# Substitutions in a minibinder against a DUF4124 domain-containing protein

The starting design is a helical minibinder of 94 residues that lays its first helix against a helical surface of the target, a DUF4124 domain-containing protein from Betaproteobacteria. Every structure and effect described here comes from computational prediction, not measurement.

Target sequence: MRLPFAFITTLLLALPMSSAHAGKTYCCTDANGRQACGDSLPRECFGRAYKELSDRGTLLRQVDAPLTAEQQAQHEAAQAQKKKEERAAMEEKRKNQALLNTYTSEKDVDIARDRALADLEARAKEAQVKLTDATKRKQKLEGEMEFYKKKPVPAELKDQIKGSETEIKVQQAAIDAKKQEMDQVRVKFEEEKKRYLELMRGGKAAAASGK

Starting design: SAERERFSLQDRAQALLAVLKEEAAEEEDGEEKARLLRKVDSAGEAQEILDELEREEQERARRGERSPAADEEALRRVREKAARLEEIFRELIQ

Structure prediction before any mutation:
Amino acid sequence: MRLPFAFITTLLLALPMSSAHAGKTYCCTDANGRQACGDSLPRECFGRAYKELSDRGTLLRQVDAPLTAEQQAQHEAAQAQKKKEERAAMEEKRKNQALLNTYTSEKDVDIARDRALADLEARAKEAQVKLTDATKRKQKLEGEMEFYKKKPVPAELKDQIKGSETEIKVQQAAIDAKKQEMDQVRVKFEEEKKRYLELMRGGKAAAASGK
Amino acid sequence: SAERERFSLQDRAQALLAVLKEEAAEEEDGEEKARLLRKVDSAGEAQEILDELEREEQERARRGERSPAADEEALRRVREKAARLEEIFRELIQ
């Protein structure tokens, strides 16, 4: 505004009164402790908490100071941690619901465990029978080797002996694997049963408390 | 049942693969080691067949198919693949 000094008095009157006519007033406390107000956010209020006021002076909204970069990073880290915790809680709830849908009692957990163990034991016993049969077959083939002490051993007989040795190794490995799986099954169902019982106790406690 | 027959085939494939890997790891002759590693790769085909059968079992369970006809078809599928699996096992054992 390129007005002469004589217009300063008129400008002063116009500036204060134009804010009072139409809308919201924005106010803060500046660095010197003085109130700064305007019909748009004053420059003195940038980076500070401020209030939005009605044309009647009523508080419409209070806006807190913008976060510093450090405060913003801390807020974002806290929100990320909260979301991580919420996802973990949801997954835990989903697992707990699946557990309660699978079993109707502690006995049902034991029945499921015993069924899985019986299956693995039957498969180990099947492998043991095959191991015994392969061992007998190898002994028979070794007995046939007696006919060839003074002449070349047929390639077919050598291959059959090697095949029987491989089958013995395979069946022994299968037995050992089933024993290990049975141990894993015992551990897994023990943990699952403990969790099931904890959920049932929590449900009983909640029902008793709520009634 | 189809699931039991598949488990029996899977147990044999897993045990055979473990034996072949151990023999290959212990073998110092490069040509014989290469032969054993090719056998391990051939056992990979057997595992792929078993994985397909397992996926089929899971899909039938998801759809809730529980008729005698569905069970018989499942068993037929396992036995159809079992012929190929037994051929692979025979070749690996020699």

In the middle of the interface, binder residues A15, L16 and V19 gather around a nonpolar patch formed by target V170, A173 and A174. Salt bridges flank it, joining binder D11 to target R123 and K178, binder R12 to target E167, and binder E23 to target K169. Binder F7 lies against target R123, while I93, on the binder's third helix, rests on target G163 and T166.

1. A15G removes the binder methyl group that sits on target V170, A173 and A174. Predicted affinity increases sharply, and this variant becomes the running best. Glycine only grazes the patch, but hydrogen bonds appear from binder S8 to target K130 and from binder Q14 to target K178 and E181. A close approach between like charges, binder R35 and target K162, also disappears. Losing the methyl probably lets the helix settle where its other side chains can reach partners.

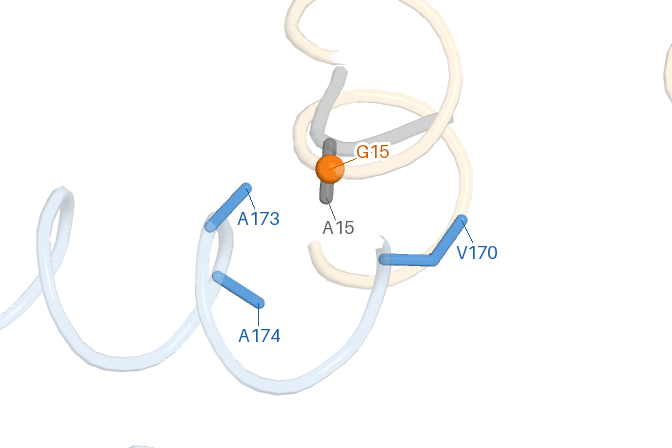
A15G beside target V170, A173 and A174, with the old side chain in gray, the new residue in orange and the target residues in blue. These views use one predicted model apiece and draw its polar contacts as dashes; only those that persist from model to model count as bonds in the text.

2. F7K puts a lysine in place of the binder ring that lies against target R123. The variant is a much poorer predicted binder than the running best. The lysine forms a salt bridge with target D119, but it also brings its positive charge next to R123, and the binder shifts on the target. Repulsion and the loss of the ring seem to outweigh the new pairing.

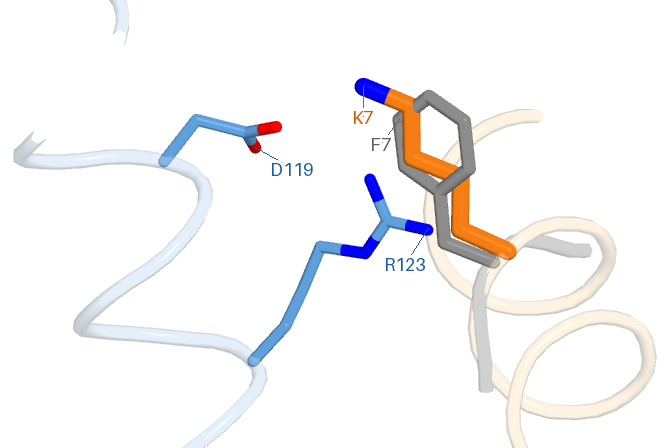
F7K with target D119 and R123.

3. F7I exchanges the same ring on target R123 for a branched aliphatic side chain. This is computed to be strongly unfavorable. Isoleucine still touches R123, although binder D11 no longer packs against target K178. Hydrophobicity alone appears insufficient here, perhaps because arginine pairs better with a flat aromatic face.

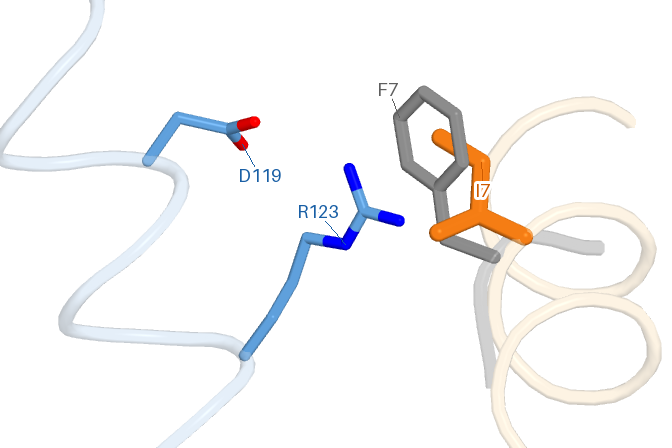
F7I with target D119 and R123.

4. S8Y enlarges a binder serine that hydrogen bonds to target E126 and K130. Predicted affinity decreases steeply. Tyrosine leans on K130 but makes neither hydrogen bond, presumably because its hydroxyl lies too far from the backbone to take over the serine's role.

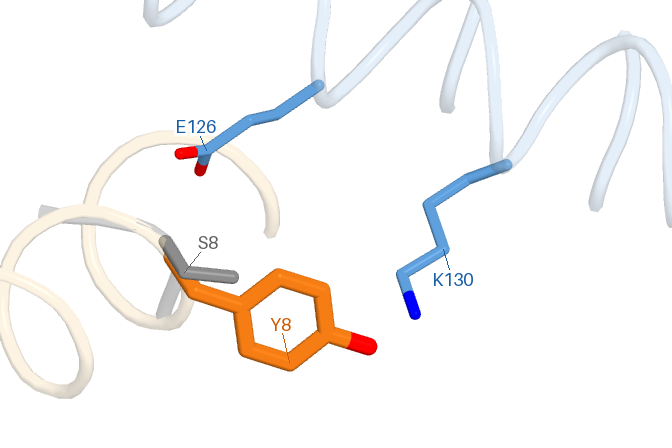
S8Y with target E126 and K130.

5. R12Y replaces the binder arginine that forms a salt bridge with target E167. The result is a better predicted binder, and A15G/R12Y is carried forward as the running best. Tyrosine lies against target V170, while binder D11 gains packing against target R123 and binder F89 against target G163 and T166. Covering the nonpolar valine is plausibly worth more than a salt bridge that competes with water, and the added contacts elsewhere may contribute.

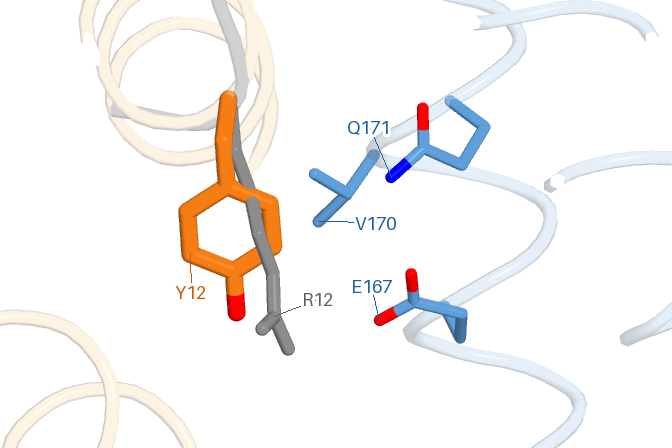
R12Y with target E167, V170 and Q171.

6. D11Q neutralizes and lengthens the binder side chain that bridges target R123 and K178. There is a large decrease in predicted affinity. Glutamine touches both residues and hydrogen bonds to the backbone of R123, but the salt bridges are gone, and binder F89 loses contact with target G163, T166 and E167. A site between two positive side chains most likely needs a negative charge.

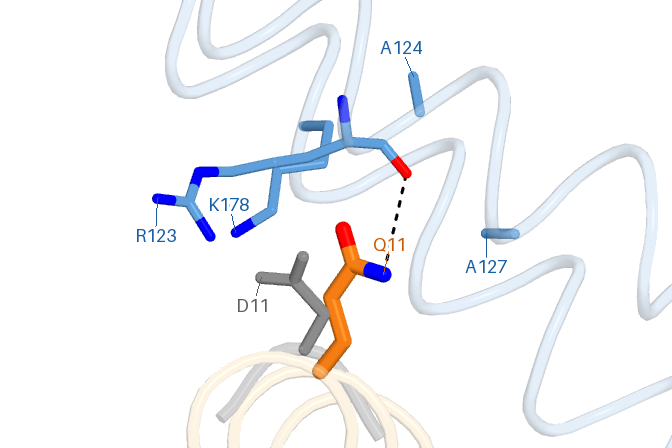
D11Q with target R123, A124, A127 and K178.

7. Q94G strips the side chain from the binder's terminal residue, which only brushes target K162. The substitution is computed to be unfavorable. Glycine makes no lasting contact, and binder F89 comes away from target G163. These small changes do not clearly explain the result, though a more flexible chain end could loosen the third helix.

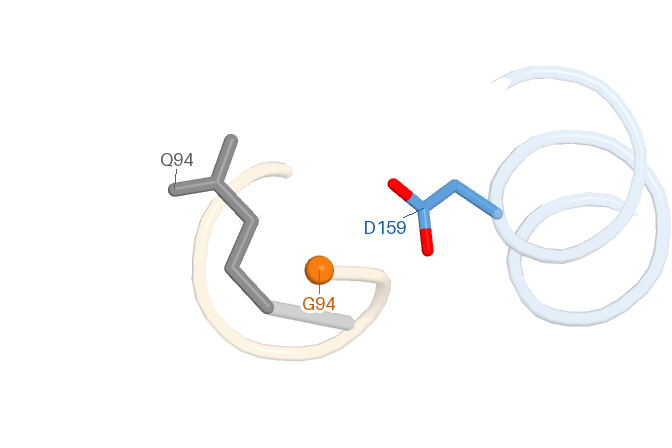
Q94G with target D159.

8. G15Q introduces a long polar side chain where the binder's glycine skims target V170, A173 and A174. Predicted affinity decreases relative to the running best. Glutamine rests on A173 and the binder moves, gaining hydrogen bonds from its Y12 to target E167 and its E23 to target T166. In exchange, binder S8 loses its hydrogen bond to target K130, and binder D11 parts from target R123. Like alanine, glutamine seems to keep the helix from its preferred seat.

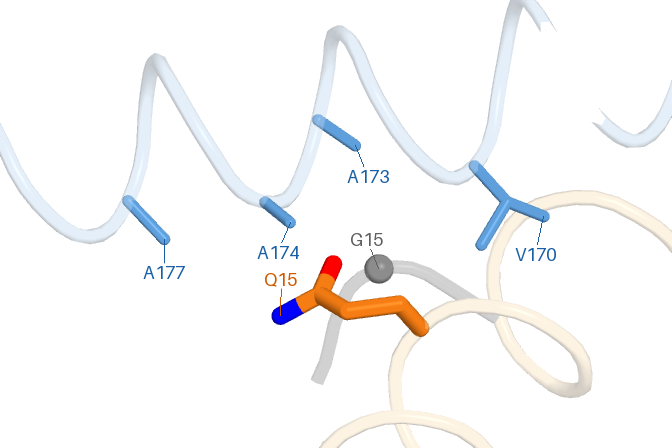
G15Q with target V170, A173, A174 and A177.

9. F89Y adds a hydroxyl to the binder ring lying across target G163, T166 and E167. This makes a poorer predicted binder. Tyrosine hydrogen bonds to the backbone of G163 but keeps its packing only with T166, and binder I93 no longer packs against target K162. Accommodating the hydroxyl may displace the ring and disturb the neighboring turn of the helix.

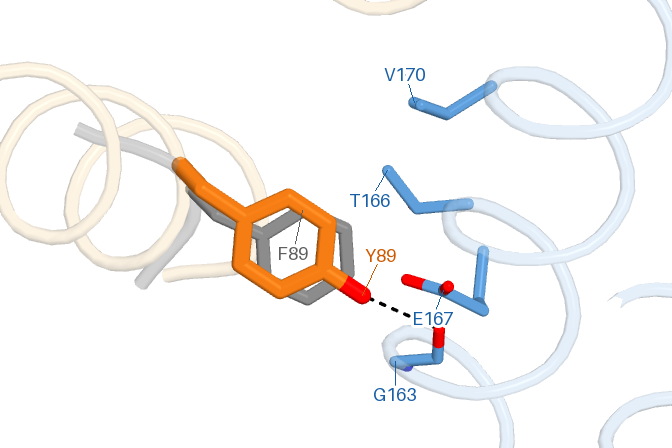
F89Y with target G163, T166, E167 and V170.

10. I93L moves the branch point of a binder residue that contacts target K162, G163 and T166 and hydrogen bonds to K162 through its own backbone. The change is computed to be unfavorable. Leucine finds no stable contact, and binder F89 also lifts off the target. Since the two side chains are isomers, shape is the likely cause, with branching near the backbone fitting this surface better.

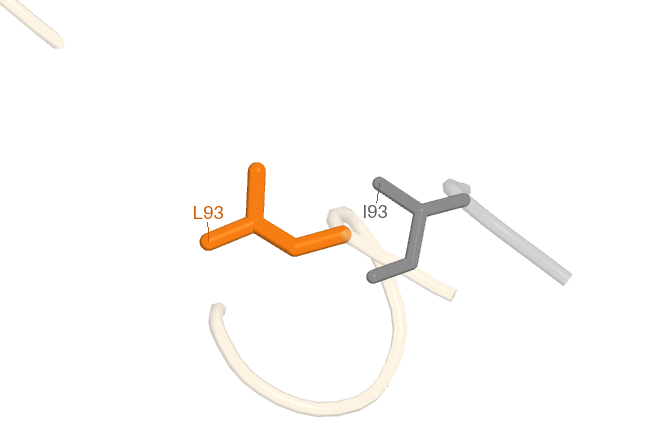
I93L, with the previous binder superimposed on the new pose.

11. Q14I places a branched hydrophobe where the binder's glutamine lies on target A177 and hydrogen bonds to target K178 and E181. Predicted affinity decreases. Isoleucine makes only glancing contact with A177 and K178, and binder D11 and F89 both lose some packing. The missing amide probably accounts for the cost, as a hydrocarbon cannot hydrogen bond to either charged partner.

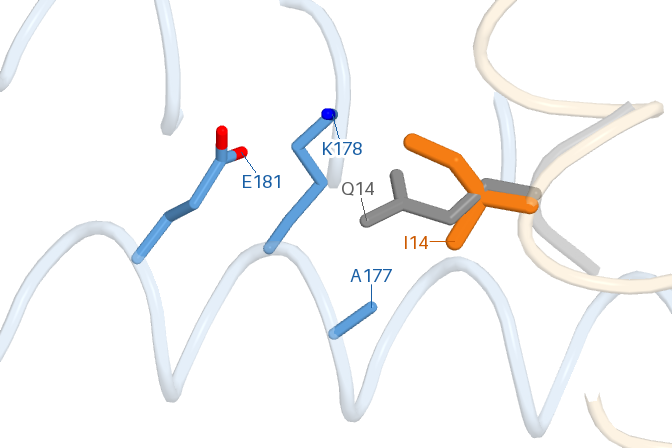
Q14I with target A177, K178 and E181.

12. Q14M replaces that same glutamine, next to target A177, K178 and E181, with a flexible nonpolar side chain of similar length. The variant is a far poorer predicted binder. Methionine keeps the contact with A177 but lacks the hydrogen bonds, and binder F89 loses target G163. Both substitutions at this position point to a need for the polar tip, although the contacts do not explain why methionine costs more.

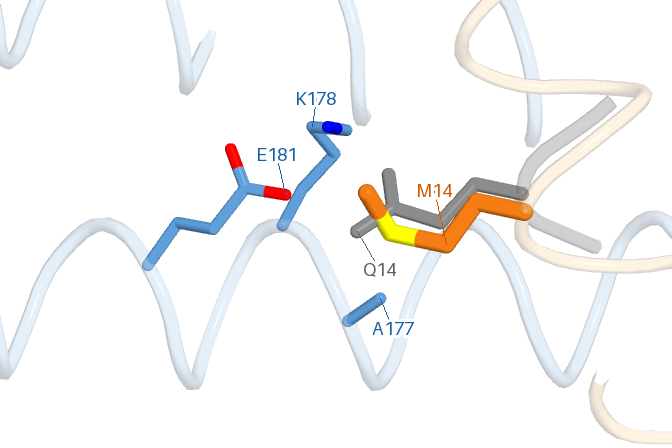
Q14M with target A177, K178 and E181.

13. F7W enlarges the binder ring resting on target R123. Predicted affinity is essentially unchanged, so the running best keeps phenylalanine. Tryptophan stays on R123 and extends to target D119, while binder F89 loses its packing. Set beside lysine and isoleucine, this suggests that an aromatic face is what matters. It also cautions against blaming other outcomes on lost F89 contacts alone.

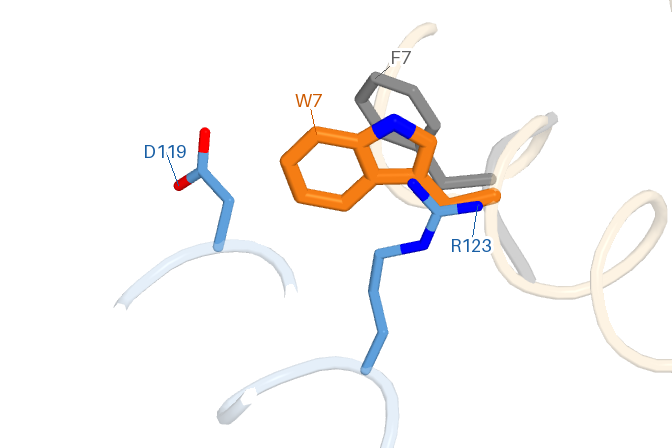
F7W with target D119 and R123.

14. E23L removes a binder charge that paired with target K169 in the starting design but hardly reaches it in the running best. The substitution is computed to be about neutral and is not kept. Leucine has no persistent partner on the target, so this position appears to lie at the margin of the interface.

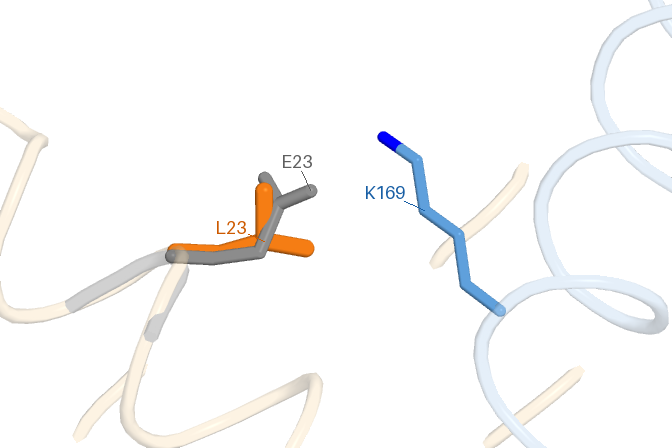
E23L with target K169.

15. I93T puts a smaller, polar residue in place of the binder isoleucine on target K162, G163 and T166. The variant is about as good a predicted binder as the running best, which stays in place. Threonine gives up K162 but holds on to G163 and T166. Unlike leucine, it shares isoleucine's branching at the beta carbon, which supports the idea that shape counts for more than hydrophobicity here.

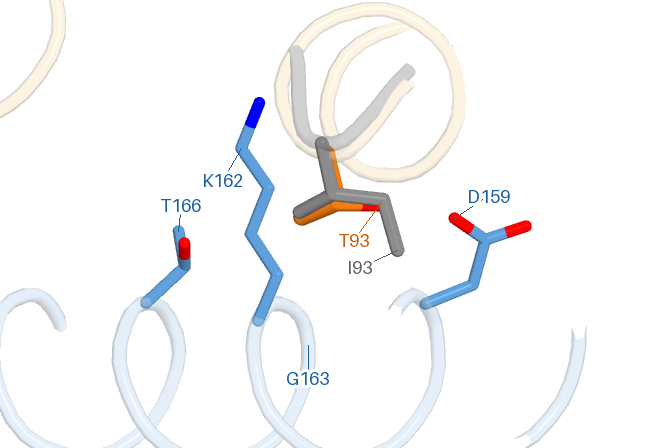
I93T with target D159, K162, G163 and T166.

The best design overall is A15G/R12Y, a far better predicted binder than the starting design, with a confidently modelled interface.

Final design: SAERERFSLQDYAQGLLAVLKEEAAEEEDGEEKARLLRKVDSAGEAQEILDELEREEQERARRGERSPAADEEALRRVREKAARLEEIFRELIQ

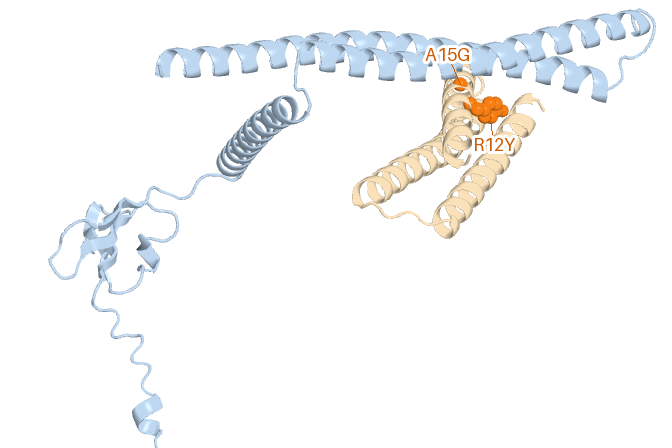
The final complex, with the target in pale blue, the binder in pale orange and the side chains that differ from the start as orange spheres.

For this target, the predictions favor a first helix with glycine at binder position 15, facing target V170, A173 and A174, and with binder Y12, L16 and V19 packed around V170. Along the same helix they favor an aromatic ring at position 7 against target R123, a small hydrogen-bonding residue at 8 for target K130, a negative charge at 11 between target R123 and K178, and an amide at 14 for target K178 and E181. On the binder's third helix, they favor phenylalanine at 89 and a beta-branched residue at 93 over target G163 and T166. Binder position 23 seems to matter little.

The predictions argue against giving the binder a side chain at 15, lysine or isoleucine at 7, bulk at 8, a neutral residue at 11 or a nonpolar one at 14. Near its C-terminus, even the modest changes to tyrosine at 89, leucine at 93 or glycine at 94 are expected to weaken binding.